# Designing a minibinder for a plasmid stabilization system protein

The target is a bacterial plasmid stabilization system protein.

Target sequence: MKSIIIHEDAEAELWHAVDFYEDKVPGLGLDFEKSIRIALSSVQEAPKRWPKSKNGARRLLLDRFPFAIFYIEYTDFIWVIAFAHTSRKPFYWKKRIF

Starting binder: MSKEAKKLIKALKKLAKKGKSAIVIADKEDAKVLKKEFKGAKKIHIFADDKKGEEDFREYLRNMQ

Here is the predicted structure of the unmutated complex.
């Protein structure tokens, strides 16, 4: 299975979301982080499963949280470009492409 | 070292040379190789895709202040 590399701005989005949910309800940030890890494992298992946009990035929408994972499958690794709240402007991450 | 790990190291070295931070999730064997290669690199953070790596990743996120 291909390794994952997470863009530094996606890392910041992940941290802010975890912090936001944990502040709302103790333990909810942990639930969010766990959902992200499960989703990332699913991407590693089947990187072509989710639909590709015209930018070449694929979008995985989480079940329990209003967040999507945007990623690109390269030959040697998977590039995670965003953990995007679904209310964010489309393609705001376009400069993060490796 | 695996062929996949060598190519991953090349990509990560390019990021490190540009001063970019990155989180890497890799299988246990590749994570071990990568941790050796990037020992002392403050911006490249490597986690195995096993239960221990999940715990380390969670702790890393909690310490990002």
């Amino acid at each position: 299975m291909k390794s994952i590399i997470i863009h530094e701005d996606a890392e910041a989005e992940l941290w802010h979301a975890v912090d936001f949910y944990e502040d709302k309800v103790p333990g909810l940030g942990l639930d969010f982080e766990k959902s992200i890890r499960i989703a990332l494992s699913s991407v590693q298992e089947a990187p072509k499963r989710w639909p590709k946009s015209k930018n070449g990035a694929r979008r995985l929408l989480l079940d329990r949280f209003p967040f999507a994972i945007f990623y690109i499958e390269y030959t040697d690794f998977i590039w995670v470009i965003a953990f995007a709240h679904t209310s964010r402007k489309p393609f705001y991450w376009k400069k993060r492409i490796f | 070292m695996s062929k996949e790990a060598k190519k991953l190291i090349k990509a990560l070295k390019k990021l490190a040379k540009k001063g970019k931070s990155a989180i890497v999730i890799a299988d246990k064997e590749d994570a071990k190789v990568l941790k050796k290669e990037f020992k002392g690199a403050k911006k490249i953070h490597i986690f195995a895709d096993d239960k221990k790596g999940e715990e380390d990743f969670r702790e890393y996120l909690r310490n990002m202040q």

All structures and outcomes here are computed, so every effect on binding is a plausible prediction, not a measurement.

## The loop, strand and first helix

Problem: What happens with alanine in place of Ser21, in a binder loop?

Solution: The variant scores below the template, meaning the best design so far. The backbone hydrogen bond to target Glu8 survives, so contacts don't explain the drop, though a polar side chain may suit this acidic neighborhood better.

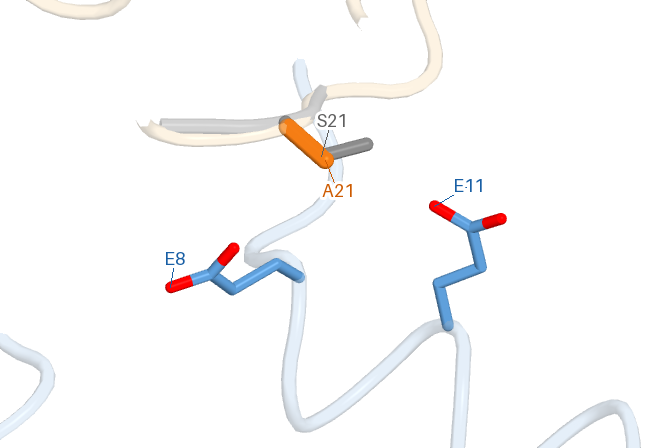
Alanine in place of Ser21 near target Glu8 and Glu11, with the old side chain gray, the new orange and target residues blue. Only one of the repeated predictions is pictured each time, with dashes for its possible hydrogen bonds; the text goes by what most predictions agree on, which may be fewer bonds.

Problem: What about isoleucine in place of Val24 in the binder's strand, with leucine in place of Arg62 in its third helix?

Solution: The pair scores about level, and the template stays. Ile24 only grazes the target, as valine does. Leu62 settles against target Leu30, while binder Met64 leaves target Glu11.

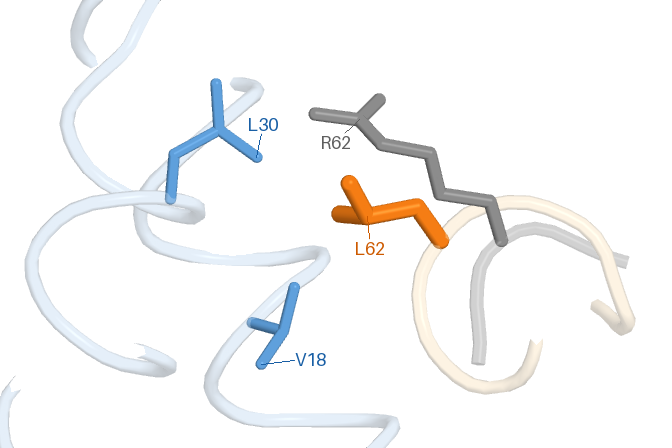
Leucine in place of Arg62, with target Val18 and Leu30.

Problem: Suppose isoleucine in place of Val24 comes with arginine in place of Ala11, in the binder's first helix?

Solution: This scores far below the template. Arg11 adds target Phe98 to alanine's contact with Phe77, and Ile24 meets target Ile5, but binder Leu15 loses target Trp79. Since Ile24 is tolerated in the previous variant, the likelier cause is a long, charged side chain among aromatic rings.

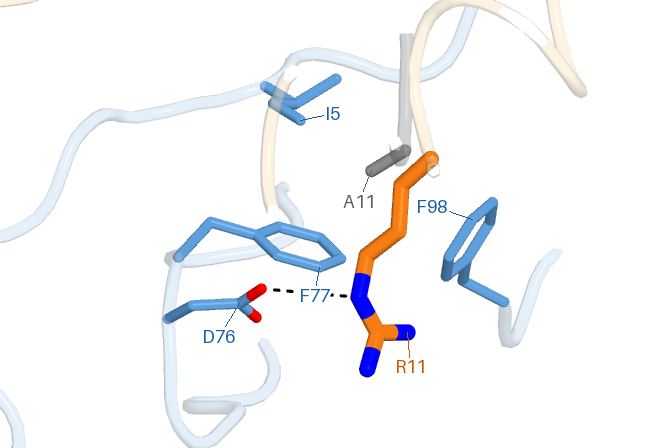
Arginine in place of Ala11, with target Ile5, Asp76, Phe77 and Phe98.

Problem: How does that helix take isoleucine in place of Leu12 and glutamine in place of Leu15?

Solution: The variant falls far below the template. Ile12 hardly reaches target Ile5, and Gln15 keeps target Trp79 but loses Phe98. Binder Lys20 also loses its salt bridge to target Glu8. Both replacements thin the hydrophobic packing, so either could be responsible.

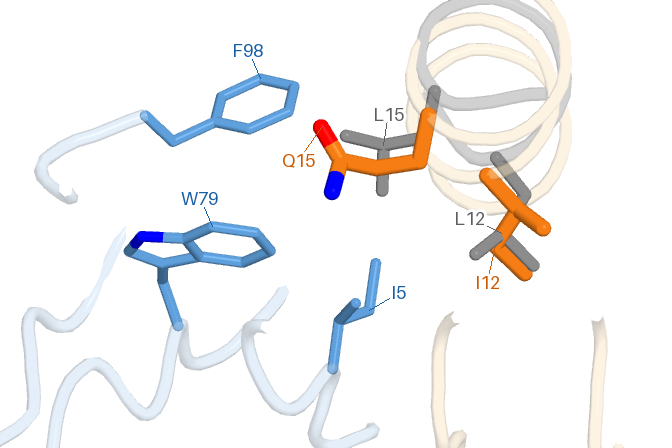
Isoleucine and glutamine in place of Leu12 and Leu15, with target Ile5, Trp79 and Phe98.

## The two contact helices and the strand

Problem: What follows from isoleucine in place of Lys14 in the binder's first helix, and proline in place of Met64 in its third?

Solution: The variant roughly ties with the template, which stays. Position 14 gives up only a glancing contact with target Phe98. Pro64 keeps target Trp15 while releasing Glu11, suggesting that this helix end is fairly tolerant.

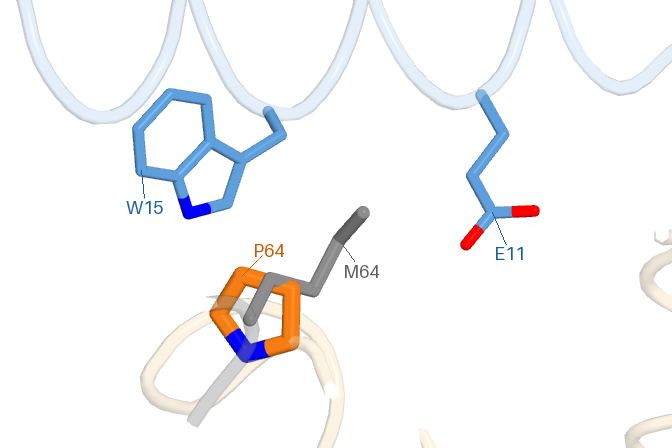
Proline in place of Met64, with target Glu11 and Trp15.

Problem: And methionine in place of Ile25 in the binder's strand, with phenylalanine in place of Met64?

Solution: Together they score below the template. Met25 keeps the backbone pairing with target Ile4 but trades target Arg37 for Leu40. Phe64 adds target Ala12 and a backbone hydrogen bond to Trp15. The extra contacts don't explain the decline; perhaps it reflects losing isoleucine's branched, strand-favoring shape.

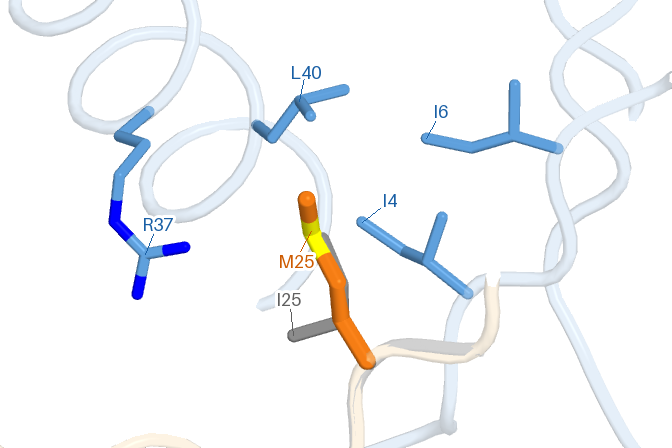
Methionine in place of Ile25, with target Ile4, Ile6, Arg37 and Leu40.

Problem: What does lysine in place of Leu8 do in the binder's first helix?

Solution: It scores far below the template. Leucine nestles against target Ser3, Ile5 and Phe77, whereas with lysine the model cannot place the binder reliably. Burying a charge on this mostly oily patch is probably costly.

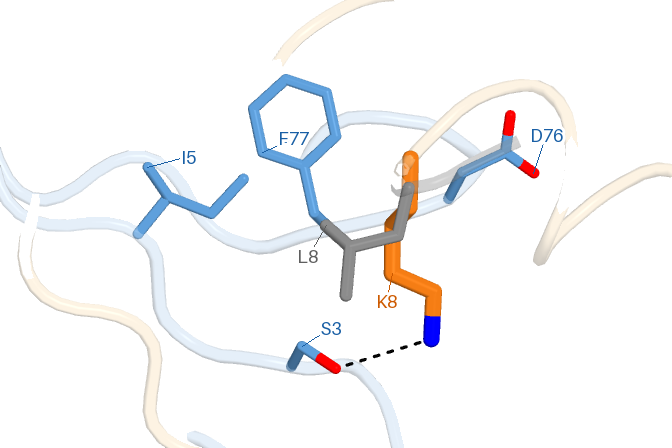
Lysine in place of Leu8, with target Ser3, Ile5, Asp76 and Phe77.

Problem: What of alanine in place of Phe57, in the binder's third helix?

Solution: This variant lands far below the template. The ring lies against target Leu14 and Arg37, and without it the binder's position becomes uncertain. A methyl group presumably cannot fill that space.

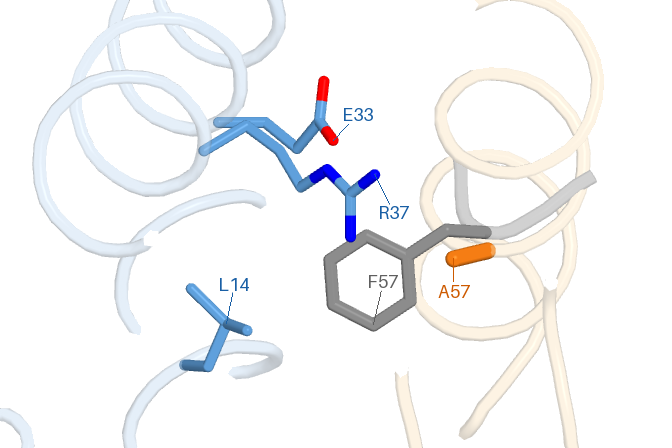
Alanine in place of Phe57, overlaid on the template's pose, with target Leu14, Glu33 and Arg37.

## The loops, strand and C-terminal end

Problem: How does arginine in place of Ser21 fare in the binder's loop?

Solution: It scores above the template and becomes the new one. The backbone still bonds to target Glu8, and the long, positive side chain adds a salt bridge to target Glu11, the likely source of the gain.

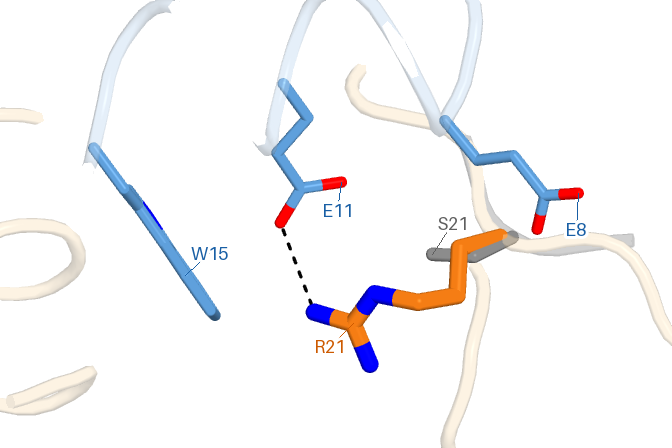
Arginine in place of Ser21, with target Glu8, Glu11 and Trp15.

Problem: What comes of tryptophan in place of Ile25 in the binder's strand, with lysine in place of Asp49 in a loop?

Solution: The result is below the template. Trp25 keeps the strand pairing and covers target Arg37 and Leu40, while Lys49 hydrogen-bonds to target Gln44. However, binder Phe57 shifts from target Arg37 to Glu33. The bulky indole may crowd it, though neither replacement is tested alone.

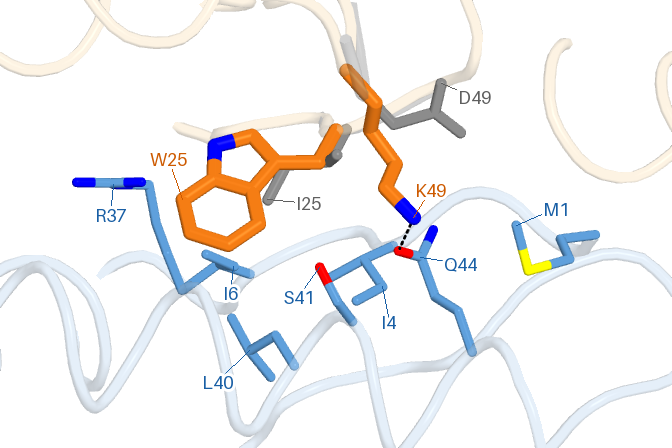
Tryptophan and lysine in place of Ile25 and Asp49, with target Ile4, Arg37, Leu40 and Gln44.

Problem: Near the binder's C-terminus, what about methionine in place of Arg62 and histidine in place of Met64?

Solution: The pair scores above the template, and both replacements carry forward. Where arginine only brushes target Leu30, Met62 rests on both Val18 and Leu30. His64 keeps target Trp15 and hydrogen-bonds to Asp19. Either the nonpolar cover or the polar bond could help.

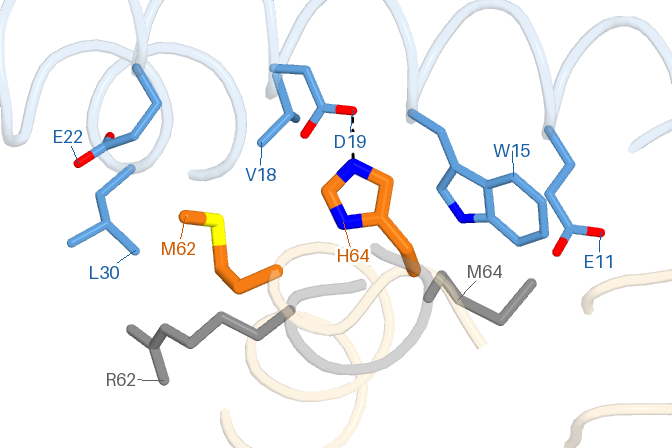
Methionine and histidine in place of Arg62 and Met64, with target Trp15, Val18, Asp19 and Leu30.

## The third helix and the Glu11 region

Problem: How does the binder's third helix respond to proline in place of Phe57 and arginine in place of Leu61?

Solution: The variant scores far below the template. Pro57 leaves target Arg37 for Glu33. Arg61 abandons target Leu14 and Glu33 for Trp15 and a salt bridge with Asp19. That bridge apparently cannot offset two lost hydrophobic side chains, and proline may distort the helix.

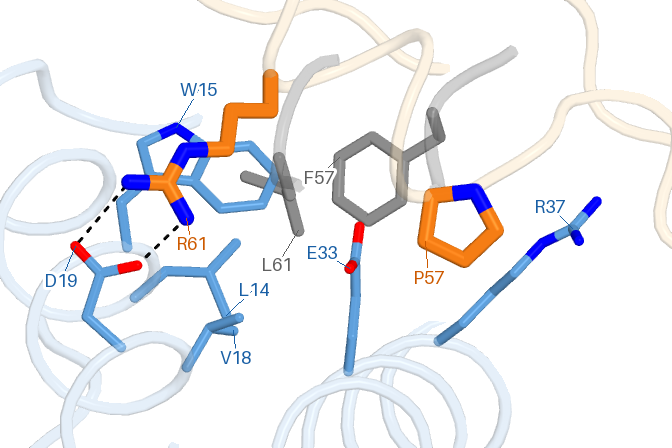
Proline and arginine in place of Phe57 and Leu61, with target Leu14, Trp15, Asp19, Glu33 and Arg37.

Problem: And with tyrosine in place of Phe57 and aspartate in place of Tyr60?

Solution: These put the variant far below the template. Tyr57 touches target Leu14 instead of Arg37. Asp60 loses tyrosine's hydrogen bond to target Glu11 and its packing against Glu11 and Trp15. A short acid near a glutamate seems ill suited, but Tyr57 may share the blame.

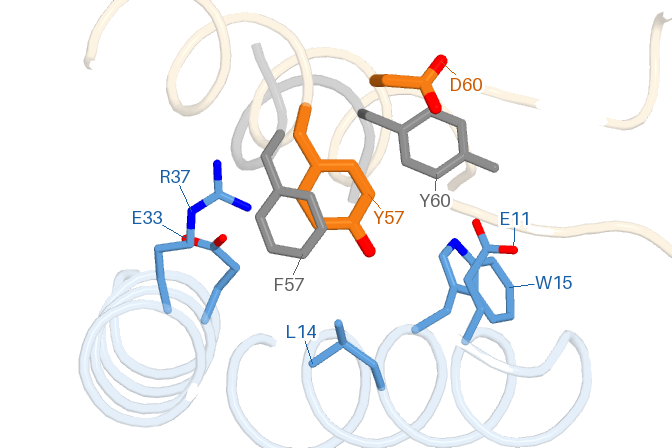
Tyrosine and aspartate in place of Phe57 and Tyr60, with target Glu11, Leu14, Trp15 and Arg37.

Problem: What happens with just phenylalanine in place of the binder's Tyr60?

Solution: It scores about even, so the template keeps tyrosine. Phe60 loses target Glu11 but stays against Trp15, suggesting that the ring matters more than the hydroxyl.

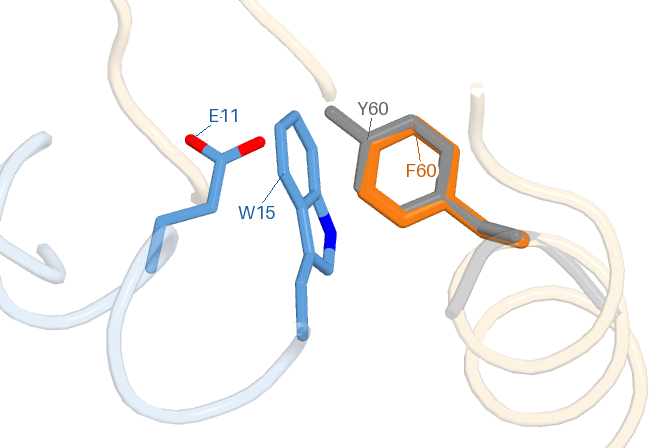
Phenylalanine in place of Tyr60, with target Glu11 and Trp15.

Problem: What about valine in place of the binder's Ala11, with serine in place of Arg21?

Solution: The two are essentially level with the template, and neither is kept. Val11 adds target Ile5 to Phe77 and Phe98, though binder Leu15 loses Phe98. Ser21 reaches target Glu11 with a hydrogen bond instead of a salt bridge. A gain from valine may mask a loss from serine.

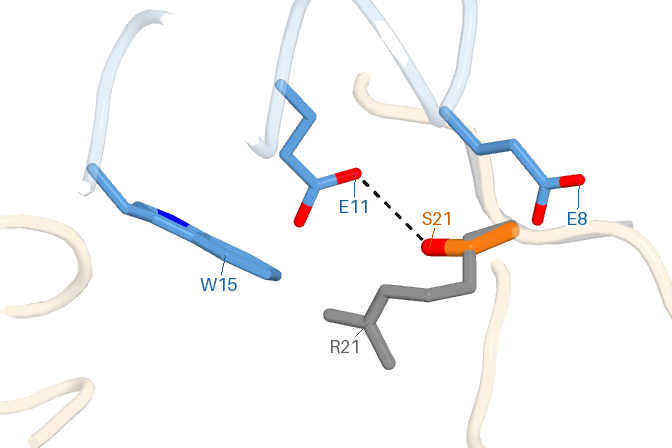
Serine in place of Arg21, with target Glu8, Glu11 and Trp15.

Problem: What does proline in place of Arg58 do, within the binder's third helix?

Solution: It scores below the template. Pro58 retains target Glu33 but loses Leu30, and binder Ile25 slips off target Arg37. Proline's short reach and missing backbone amide hydrogen probably both count against it.

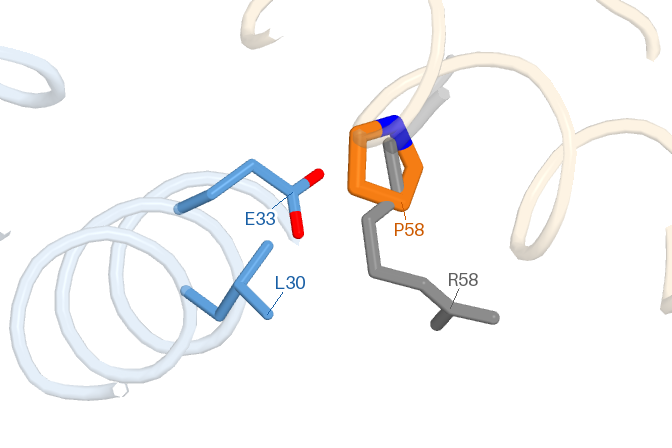
Proline in place of Arg58, with target Leu30 and Glu33.

Problem: How do valine in place of Lys7 in the binder's first helix and valine in place of Leu61 in its third fare?

Solution: They score above the template and are both kept. Val7 still touches target Asp76, and Val61 still meets target Leu14 and Glu33. Binder Arg58 gains target Lys34 and binder Met62 gains target Glu33, although binder Glu4 nears the like-charged target Asp76. Smaller side chains may let the helices settle closer, but neither replacement can be credited alone.

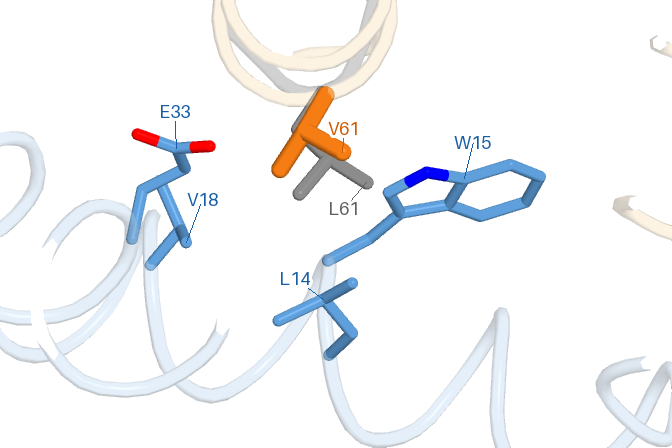
Valine in place of Leu61, with target Leu14, Trp15, Val18 and Glu33.

## The whole interface

That variant is the best overall and scores far above the starting binder, carrying Val7, Arg21, Val61, Met62 and His64. Its modelled interface is confident, though His64's bond to target Asp19 no longer appears.

Final binder: MSKEAKVLIKALKKLAKKGKRAIVIADKEDAKVLKKEFKGAKKIHIFADDKKGEEDFREYVMNHQ

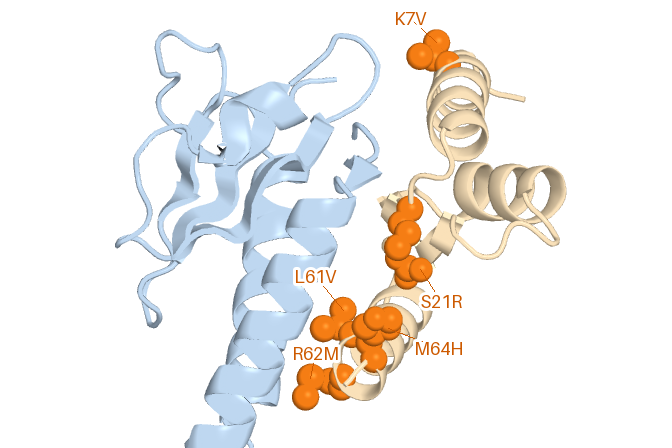
The final complex, with the target pale blue, the binder pale orange and side chains that differ from the start as orange spheres.

Against target Ile5, Phe77, Trp79 and Phe98, the predictions favor leucines at binder positions 8, 12 and 15 and a small nonpolar residue at 11. Binder Ile23 and Ile25 pair backbones with target Ile6 and Ile4, while binder Lys20 and Arg21 complement target Glu8 and Glu11.

In the third helix, they favor Phe57 against target Arg37, Arg58 by target Leu30 and Glu33, and an aromatic ring at 60 against target Trp15. Nonpolar residues at 61 and 62 cover target Leu14, Val18 and Leu30, and position 64 is more permissive.

The predictions argue against charge at binder positions 8 and 11, shrinking Phe57 and proline at 58. Less certainly, since these come in paired replacements, they disfavor a polar residue at 15, a bulkier one at 25, an acid at 60 and arginine at 61.